Engineer: The target is a phosphoesterase from a Tissierellia bacterium, with this sequence: MKVLVISDSHGDQKTVEEIIRKEKPDLSLHLGDFGRDLKEGISVRGNCDGLSHFPLKRILELKGHRIMMSHGHKEGVKRGLNNLYYHAKEQGVNIVLFGHTHLPLQERIGDILFLNPGSVSLPPPGRKGSYLILELEQGKIEAQFEQIMD

The starting minibinder is: QKYLFQPKDKKIPKEDIAELKRLSIEETKRRLESGEFDDDAANFYITVSSGIKYDVPALLYYGNIYIFAFLAQ

Modelled complex:
Amino acid sequence: MKVLVISDSHGDQKTVEEIIRKEKPDLSLHLGDFGRDLKEGISVRGNCDGLSHFPLKRILELKGHRIMMSHGHKEGVKRGLNNLYYHAKEQGVNIVLFGHTHLPLQERIGDILFLNPGSVSLPPPGRKGSYLILELEQGKIEAQFEQIMD
Amino acid sequence: QKYLFQPKDKKIPKEDIAELKRLSIEETKRRLESGEFDDDAANFYITVSSGIKYDVPALLYYGNIYIFAFLAQ
Repeated sequence: MKVLVISDSHGDQKTVEEIIRKEKPDLSLHLGDFGRDLKEGISVRGNCDGLSHFPLKRILELKGHRIMMSHGHKEGVKRGLNNLYYHAKEQGVNIVLFGHTHLPLQERIGDILFLNPGSVSLPPPGRKGSYLILELEQGKIEAQFEQIMD
Repeated sequence: QKYLFQPKDKKIPKEDIAELKRLSIEETKRRLESGEFDDDAANFYITVSSGIKYDVPALLYYGNIYIFAFLAQ
């Protein structure tokens, strides 16, 4: 199962659509700051989505993986992953997808894999935009980070 | 310190742009002074003199203040 994970697209719907045409994923996930850029898929609410109706968090069951989606702004992910980790343990998830920092990240803490795709459109100065491709099967996960060419 | 106004909807009437920009910057300044930001962002509506309502997220990011604007749904 091929899953596209994007975040922090900030109104760049054109680039989101281009990524989907290129990757042809089975499912697309948006981790917030502007989930409306994703026409088809599953979205959570970021700090720039305060007037939207997207939920703050989602729990997904995909190919035997229990996955938490959270933008991470309420958990203070810019200051560390401790609060997000405690919420993830509480929910019994083995994968956490989060955004907000605009920085790609892959880190395992205990038995939980933390993944951030970075920002589609607003990477930090000197970096390119990015997204994440997950290949999910029972008992198996592969994560591939992709850069967005100018 | 620097305000970056970025209308993100091609359907926004050109005659609304200057008013929308001014009102959005004014409201963003007010919220910065009053502390009405949720961490690094604020979200509000602006209705311009034409009666059209806009969804306006404002974001503090690397010393800039990004102001995005969309037609309200």

Analyst: All structures and outcomes here are computed predictions, not experimental measurements.

Engineer: The first step changes binder Glu15 to Gly and Asp55 to Lys. What happens?

Analyst: The design ranks better and becomes the baseline. On strand 3, Asp55 forms a salt bridge with target Arg36, whereas Lys55 lies against target Leu51. Helix position 15 has no lasting contact either way. Binder Asp39 gains contacts with target Asn47 and His73, while binder Asp40 loses its hydrogen bond to Asn47. Neither replacement can take sole credit.

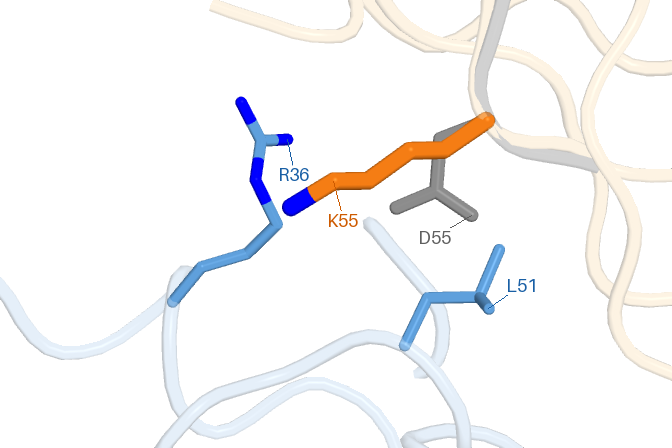
Binder Asp55 to Lys, with the old side chain gray, the new one orange, and target Arg36 and Leu51 blue. Each close-up shows one of several predicted models, with close polar atoms joined by dashes; the text goes by what most predictions agree on, which may be fewer bonds.

Engineer: On that baseline, what about Tyr45 to Phe with Tyr61 to Ser?

Analyst: That is a poorer predicted binder, so neither is kept. Phe45 still rests on target Leu51. Tyr61, on strand 3, lies against target His102 and Leu122, hydrogen bonding to the histidine and the leucine's backbone, but serine only grazes His102. That shorter reach is the likelier cause, despite new hydrogen bonds elsewhere.

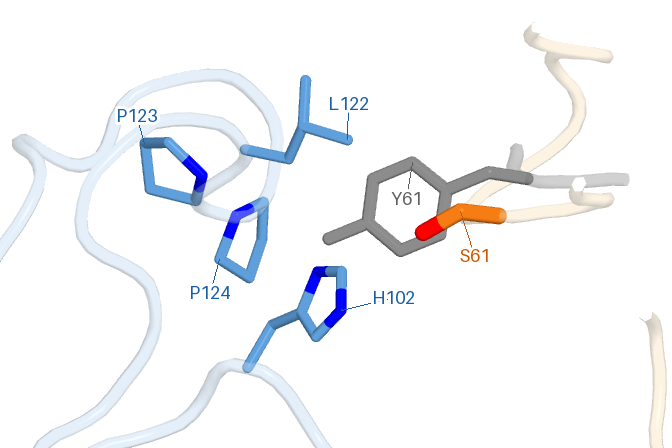
Binder Tyr61 to Ser beside target His102, Leu122, Pro123 and Pro124.

Engineer: How does binder Ala41 to Phe fare?

Analyst: It ranks far worse. Ala41, on strand 2, sets its methyl group against target Asn47 and Cys48. With phenylalanine, the binder cannot be placed reliably, which suggests there is no room for a ring.

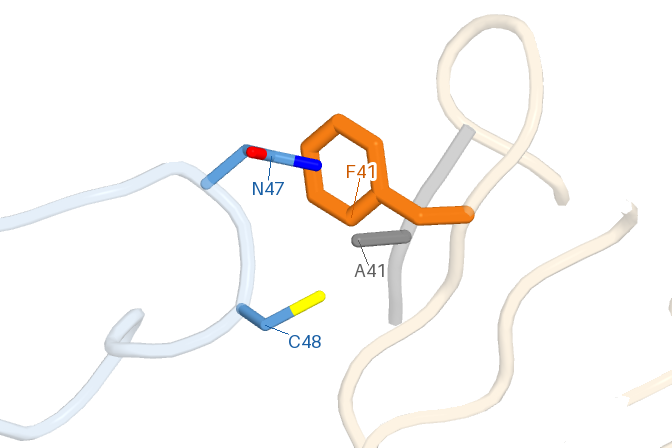
Binder Ala41 to Phe beside target Asn47 and Cys48.

Engineer: And Ala41 to Glu?

Analyst: It is far inferior by the score, and alanine stays. No dependable binding arrangement emerges. Glutamate is more flexible than phenylalanine, but it probably still crowds target Asn47 and Cys48, and its charge would be costly to bury.

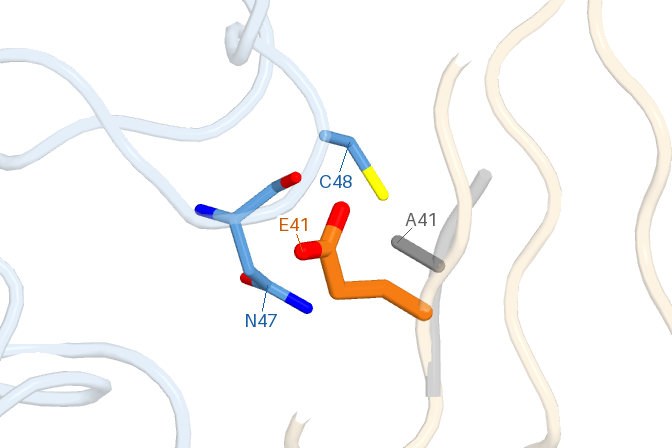
Binder Ala41 to Glu, with target Asn47 and Cys48.

Engineer: What comes of Tyr61 to Asp together with Phe68 to Tyr?

Analyst: The pair is predicted to destabilize the complex greatly and is dropped. Aspartate lacks the ring that meets target His102 and Leu122, and tyrosine adds a hydroxyl where Phe68, on strand 4, meets target His10 and Phe34. The binder's position becomes uncertain, and either change could be responsible.

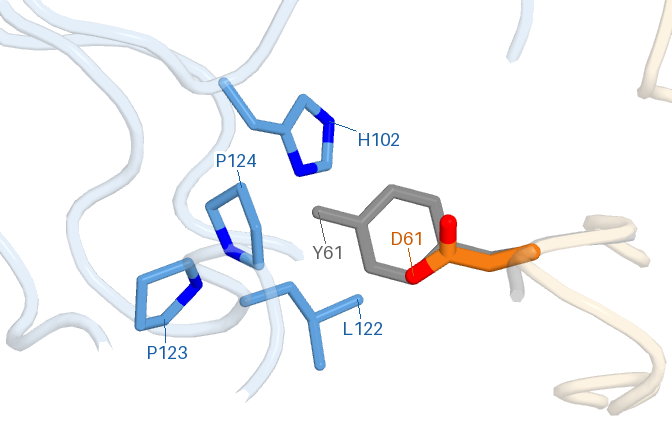
Binder Tyr61 to Asp, overlaid on the baseline pose near target His102 and Leu122.

Engineer: The next step is Asp9 to Gln, in a binder loop.

Analyst: This gives a much poorer predicted binder, so Asp9 remains. In the baseline it forms a salt bridge with target Arg36. Glutamine can hydrogen bond but is neutral, and the variant has no convincing placement, so the negative charge appears important.

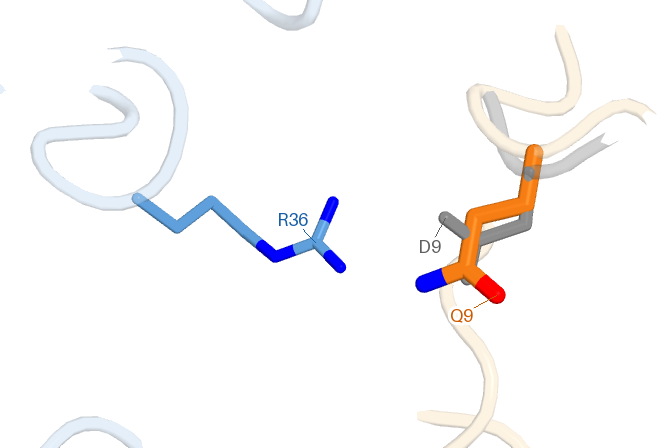
Binder Asp9 to Gln, superimposed on the baseline pose beside target Arg36.

Engineer: What about Tyr45 to His plus Tyr62 to Phe?

Analyst: It ranks far worse and is set aside. On strand 2, His45 fails to hold the tyrosine's contact with target Leu51, while Phe62, in a loop, still covers target Pro124 and Pro125. Binder Lys8 also leaves target Gly11, though binder Asp39 gains target His100. A smaller, more polar ring may suit Leu51 poorly, but the hydroxyl lost at 62 could matter too.

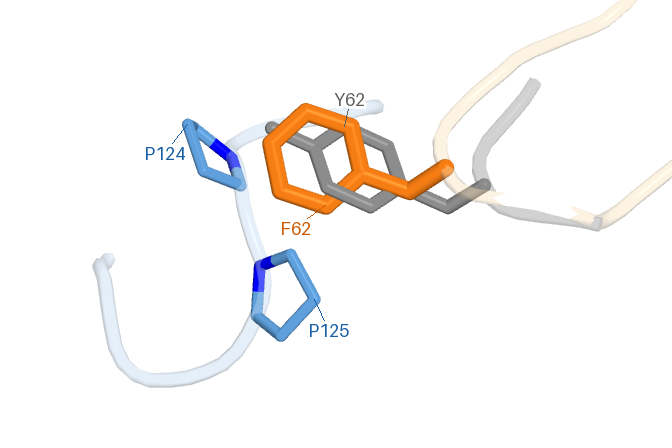
Binder Tyr62 to Phe next to target Pro124 and Pro125.

Engineer: How do Asp39 to His and Phe70 to Tyr do together?

Analyst: They make a better predicted binder, and both enter the baseline. In its loop, His39 keeps the hydrogen bond from its own backbone to target Asn47, still touches target His73, and adds a hydrogen bond to the His73 backbone. On strand 4, Tyr70 sits against target Phe34 and Arg36 as phenylalanine does. Binder Lys55 gains a hydrogen bond to the backbone of target Leu51, and binder Lys8 reaches Phe34, while binder Asp38 loses its salt bridge with target Lys74. This step cannot divide the credit.

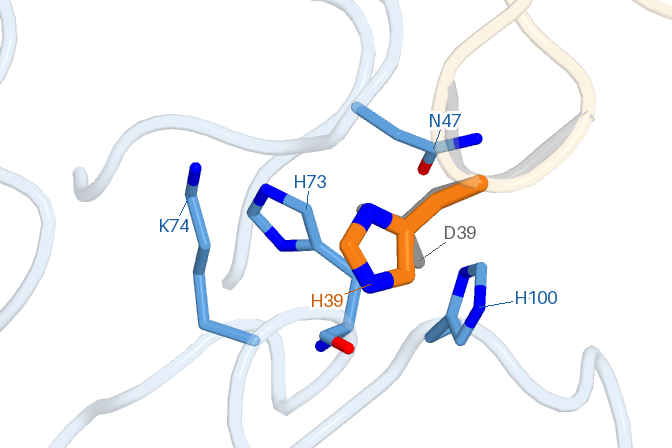
Binder Asp39 to His among target Asn47, His73, Lys74 and His100.

Engineer: What does binder Lys10 to Asp do?

Analyst: It is predicted to stabilize the complex and is carried forward. This loop lysine has no persistent target contact, and aspartate just brushes target Lys14. Turning a positive charge negative near a lysine plausibly improves the electrostatics, though no salt bridge appears.

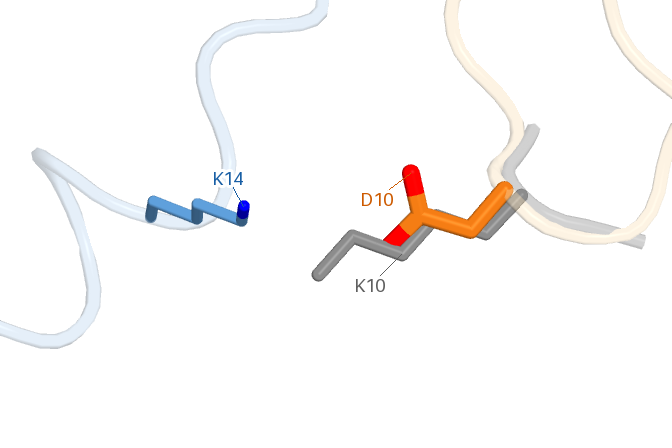
Binder Lys10 to Asp near target Lys14.

Engineer: Next come Tyr62 to Leu and Tyr70 to Phe.

Analyst: The result is inferior by the score, so both tyrosines stay. Leu62 reaches target Pro125 but gives up Pro124. Phe70 retains target Phe34 and Arg36, yet binder Lys55 loses its hydrogen bond to target Leu51. Either loss could contribute.

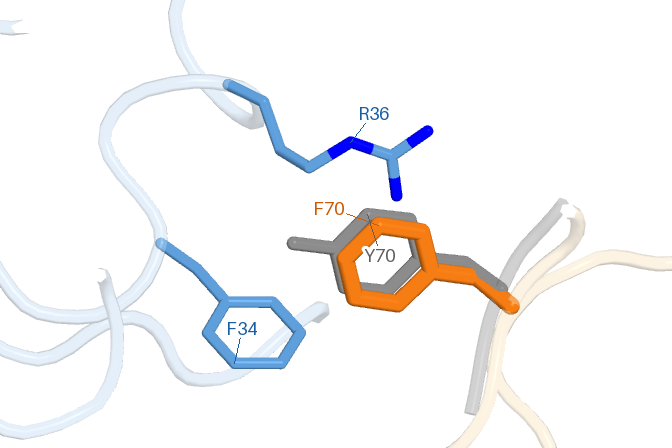
Binder Tyr70 to Phe beside target Phe34 and Arg36.

Engineer: What happens with Ala41 to Met?

Analyst: It ranks far worse than the baseline. Methionine touches target Cys48 as well as Asn47, but binder His39 loses its hold on target Asn47 and His73. The longer side chain probably displaces that loop. Together with phenylalanine and glutamate, this points to a size limit at position 41.

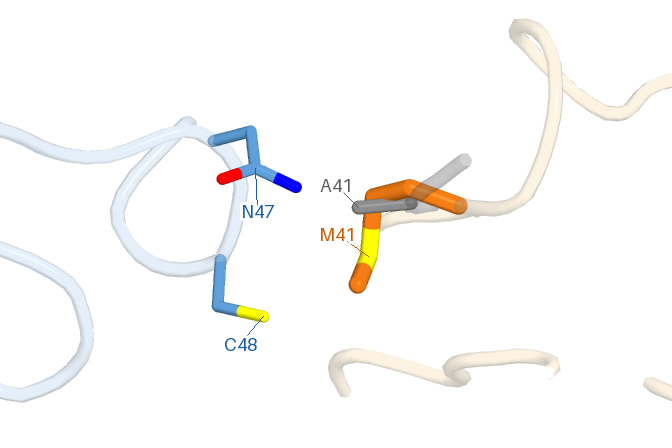
Binder Ala41 to Met against target Asn47 and Cys48.

Engineer: And Tyr62 to Pro combined with Phe68 to Leu?

Analyst: That is a far poorer predicted binder, and neither is retained. The binder loses the rings that cover target Pro124 and Pro125 and target His10 and Phe34, and proline may also distort its loop. Without a trustworthy model of the complex, these explanations remain tentative.

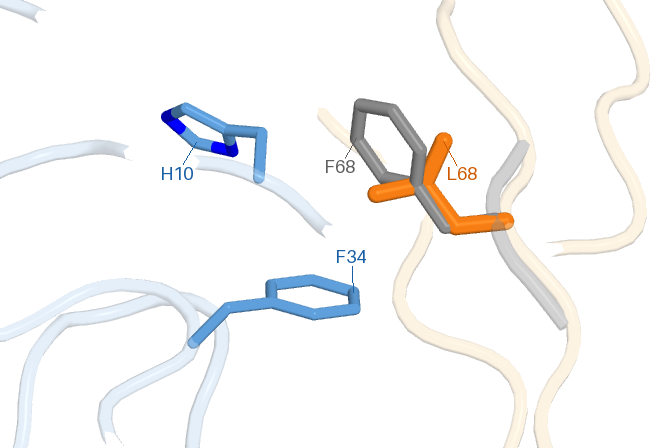
Binder Phe68 to Leu, laid over the baseline pose near target His10 and Phe34.

Engineer: How about Tyr70 to Arg?

Analyst: The replacement is predicted to destabilize the complex, so tyrosine stays. Arg70 loses target Phe34 and puts a positive charge beside target Arg36. Binder Lys55 also ends up near Arg36 and loses its hydrogen bond to target Leu51. Repulsion and lost aromatic packing seem to outweigh the restored salt bridge between binder Asp38 and target Lys74.

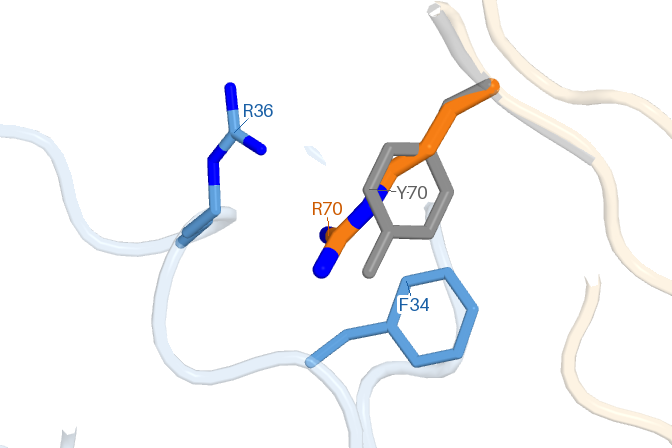
Binder Tyr70 to Arg, with target Phe34 and Arg36.

Engineer: What does Tyr61 to Ser do by itself?

Analyst: It ranks worse and is discarded. Serine hardly reaches target His102, and the tyrosine's packing and hydrogen bonds with His102 and Leu122 disappear. This replacement is therefore harmful without any change at binder position 45, probably because the hydroxyl needs the ring to carry it to the target.

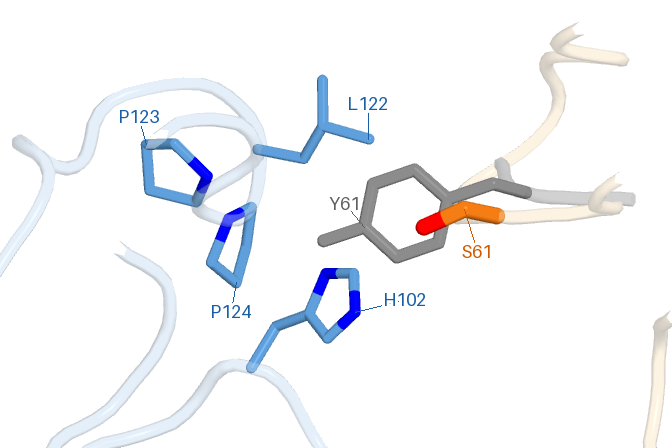
Binder Tyr61 to Ser near target His102, Leu122, Pro123 and Pro124.

Engineer: And Phe68 to Asp?

Analyst: By the score it is far inferior, so Phe68 remains. No reliable pose is found. A short, charged side chain presumably cannot replace a ring against target His10 and Phe34, and it resists being taken out of water.

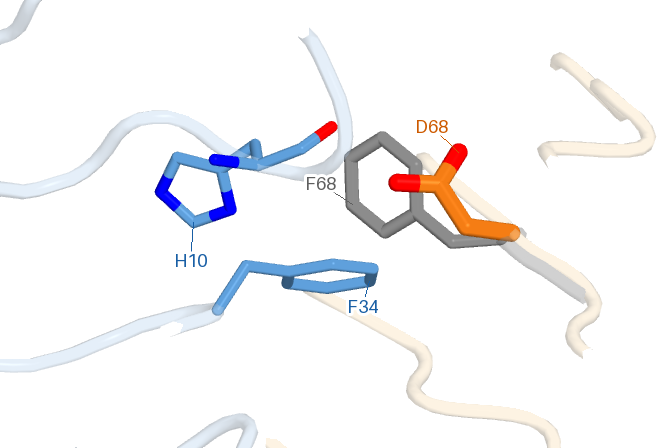
Binder Phe68 to Asp, placed on the baseline pose beside target His10 and Phe34.

Engineer: The next step pairs Leu59 to Met with Phe68 to Ile.

Analyst: The pair is a poorer predicted binder, leaving the baseline unchanged. On strand 3, Met59 keeps leucine's contact with target Cys48 and extends to target His10. Ile68 holds target Phe34 but loses His10. Methionine may be a weak substitute for a flat ring against that histidine, though the effects are not separated.

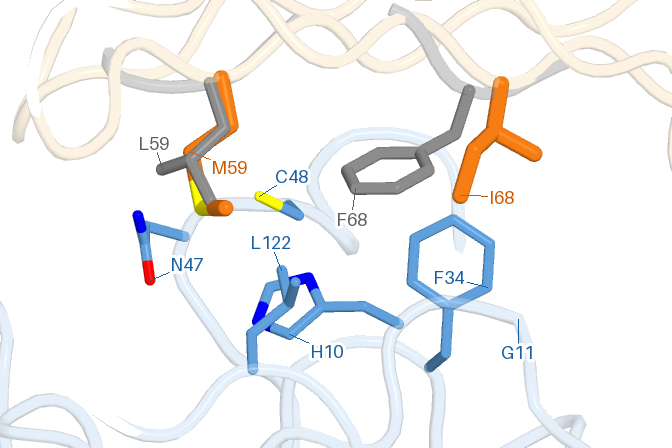
Binder Leu59 to Met and Phe68 to Ile around target His10, Phe34 and Cys48.

Engineer: What if Leu59 to Met comes with Asn43 to Ala?

Analyst: That ranks worse too, and neither is kept. Asn43, on strand 2, hydrogen bonds to the backbone of target Asn47 and Gly50 and nestles against Cys48, Gly50 and Leu51. Alanine retains only Leu51. Binder Asp40 also loses its salt bridge with target Lys78, binder Lys55 its hydrogen bond, and binder Pro57 its contact with Cys48. Met59 again reaches target His10, so the missing amide is the likelier culprit.

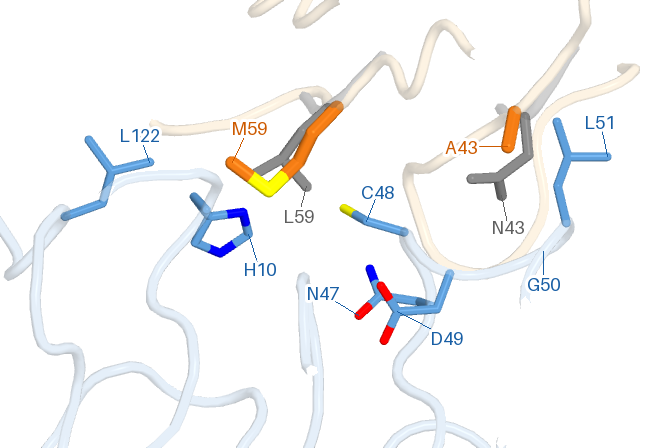
Binder Asn43 to Ala and Leu59 to Met near target His10, Asn47, Cys48, Gly50 and Leu51.

Engineer: How does Tyr70 to Phe fare alone?

Analyst: It ranks far worse, so Tyr70 stays. The ring still meets target Phe34 and Arg36, but binder Lys55 again loses its hydrogen bond to target Leu51. The hydroxyl may help indirectly. The contacts do not explain so large a drop, or why it is milder alongside Tyr62 to Leu.

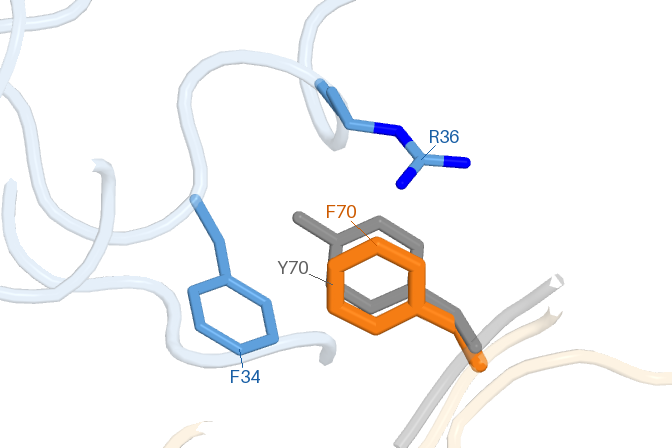
Binder Tyr70 to Phe, with target Phe34 and Arg36.

Engineer: What about binder Asp10 to Gln and Phe44 to Val?

Analyst: Together they are predicted to destabilize the complex strongly, and both are dropped. Gln10 loses the faint contact with target Lys14, while position 44, on strand 2, only skims target Leu51 with either residue. Lost charge attraction or altered packing within the binder might contribute, but the contacts explain little.

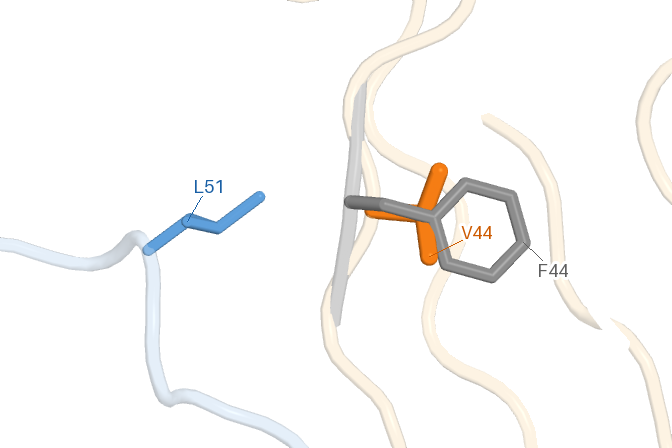
Binder Phe44 to Val near target Leu51.

Engineer: Which design is best overall?

Analyst: The one carrying Lys10 to Asp, Glu15 to Gly, Asp39 to His, Asp55 to Lys and Phe70 to Tyr. It ranks far better than the start, and its interface is predicted with confidence. Its sequence is: QKYLFQPKDDKIPKGDIAELKRLSIEETKRRLESGEFDHDAANFYITVSSGIKYKVPALLYYGNIYIFAYLAQ

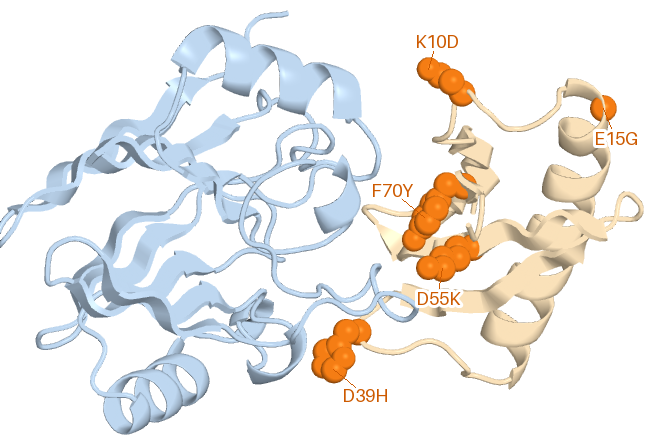
The whole final complex, with the target pale blue, the binder pale orange, and side chains that differ from the start as orange spheres.

Engineer: What does this target want from a binder?

Analyst: The predictions favor an aromatic binder face: Phe68 against target His10 and Phe34, Tyr70 with its hydroxyl by target Phe34 and Arg36, and Tyr61 bonding to target His102 and Leu122. Paired replacements also support, less directly, Tyr45 on target Leu51, Tyr62 over target Pro124 and Pro125, and the Asn43 amide against the target backbone.

They favor a small alanine at binder position 41, beside target Asn47, and acidic residues at binder positions 9 and 10, near target Arg36 and Lys14. Binder His39 and Lys55 bond to the backbone of target His73 and Leu51, respectively, although neither is tested alone.

The changes to avoid in the binder, by these predictions, are extra bulk at 41, loss of charge at 9, a positive charge or a missing hydroxyl at 70, and short polar side chains in place of the rings at 61 and 68.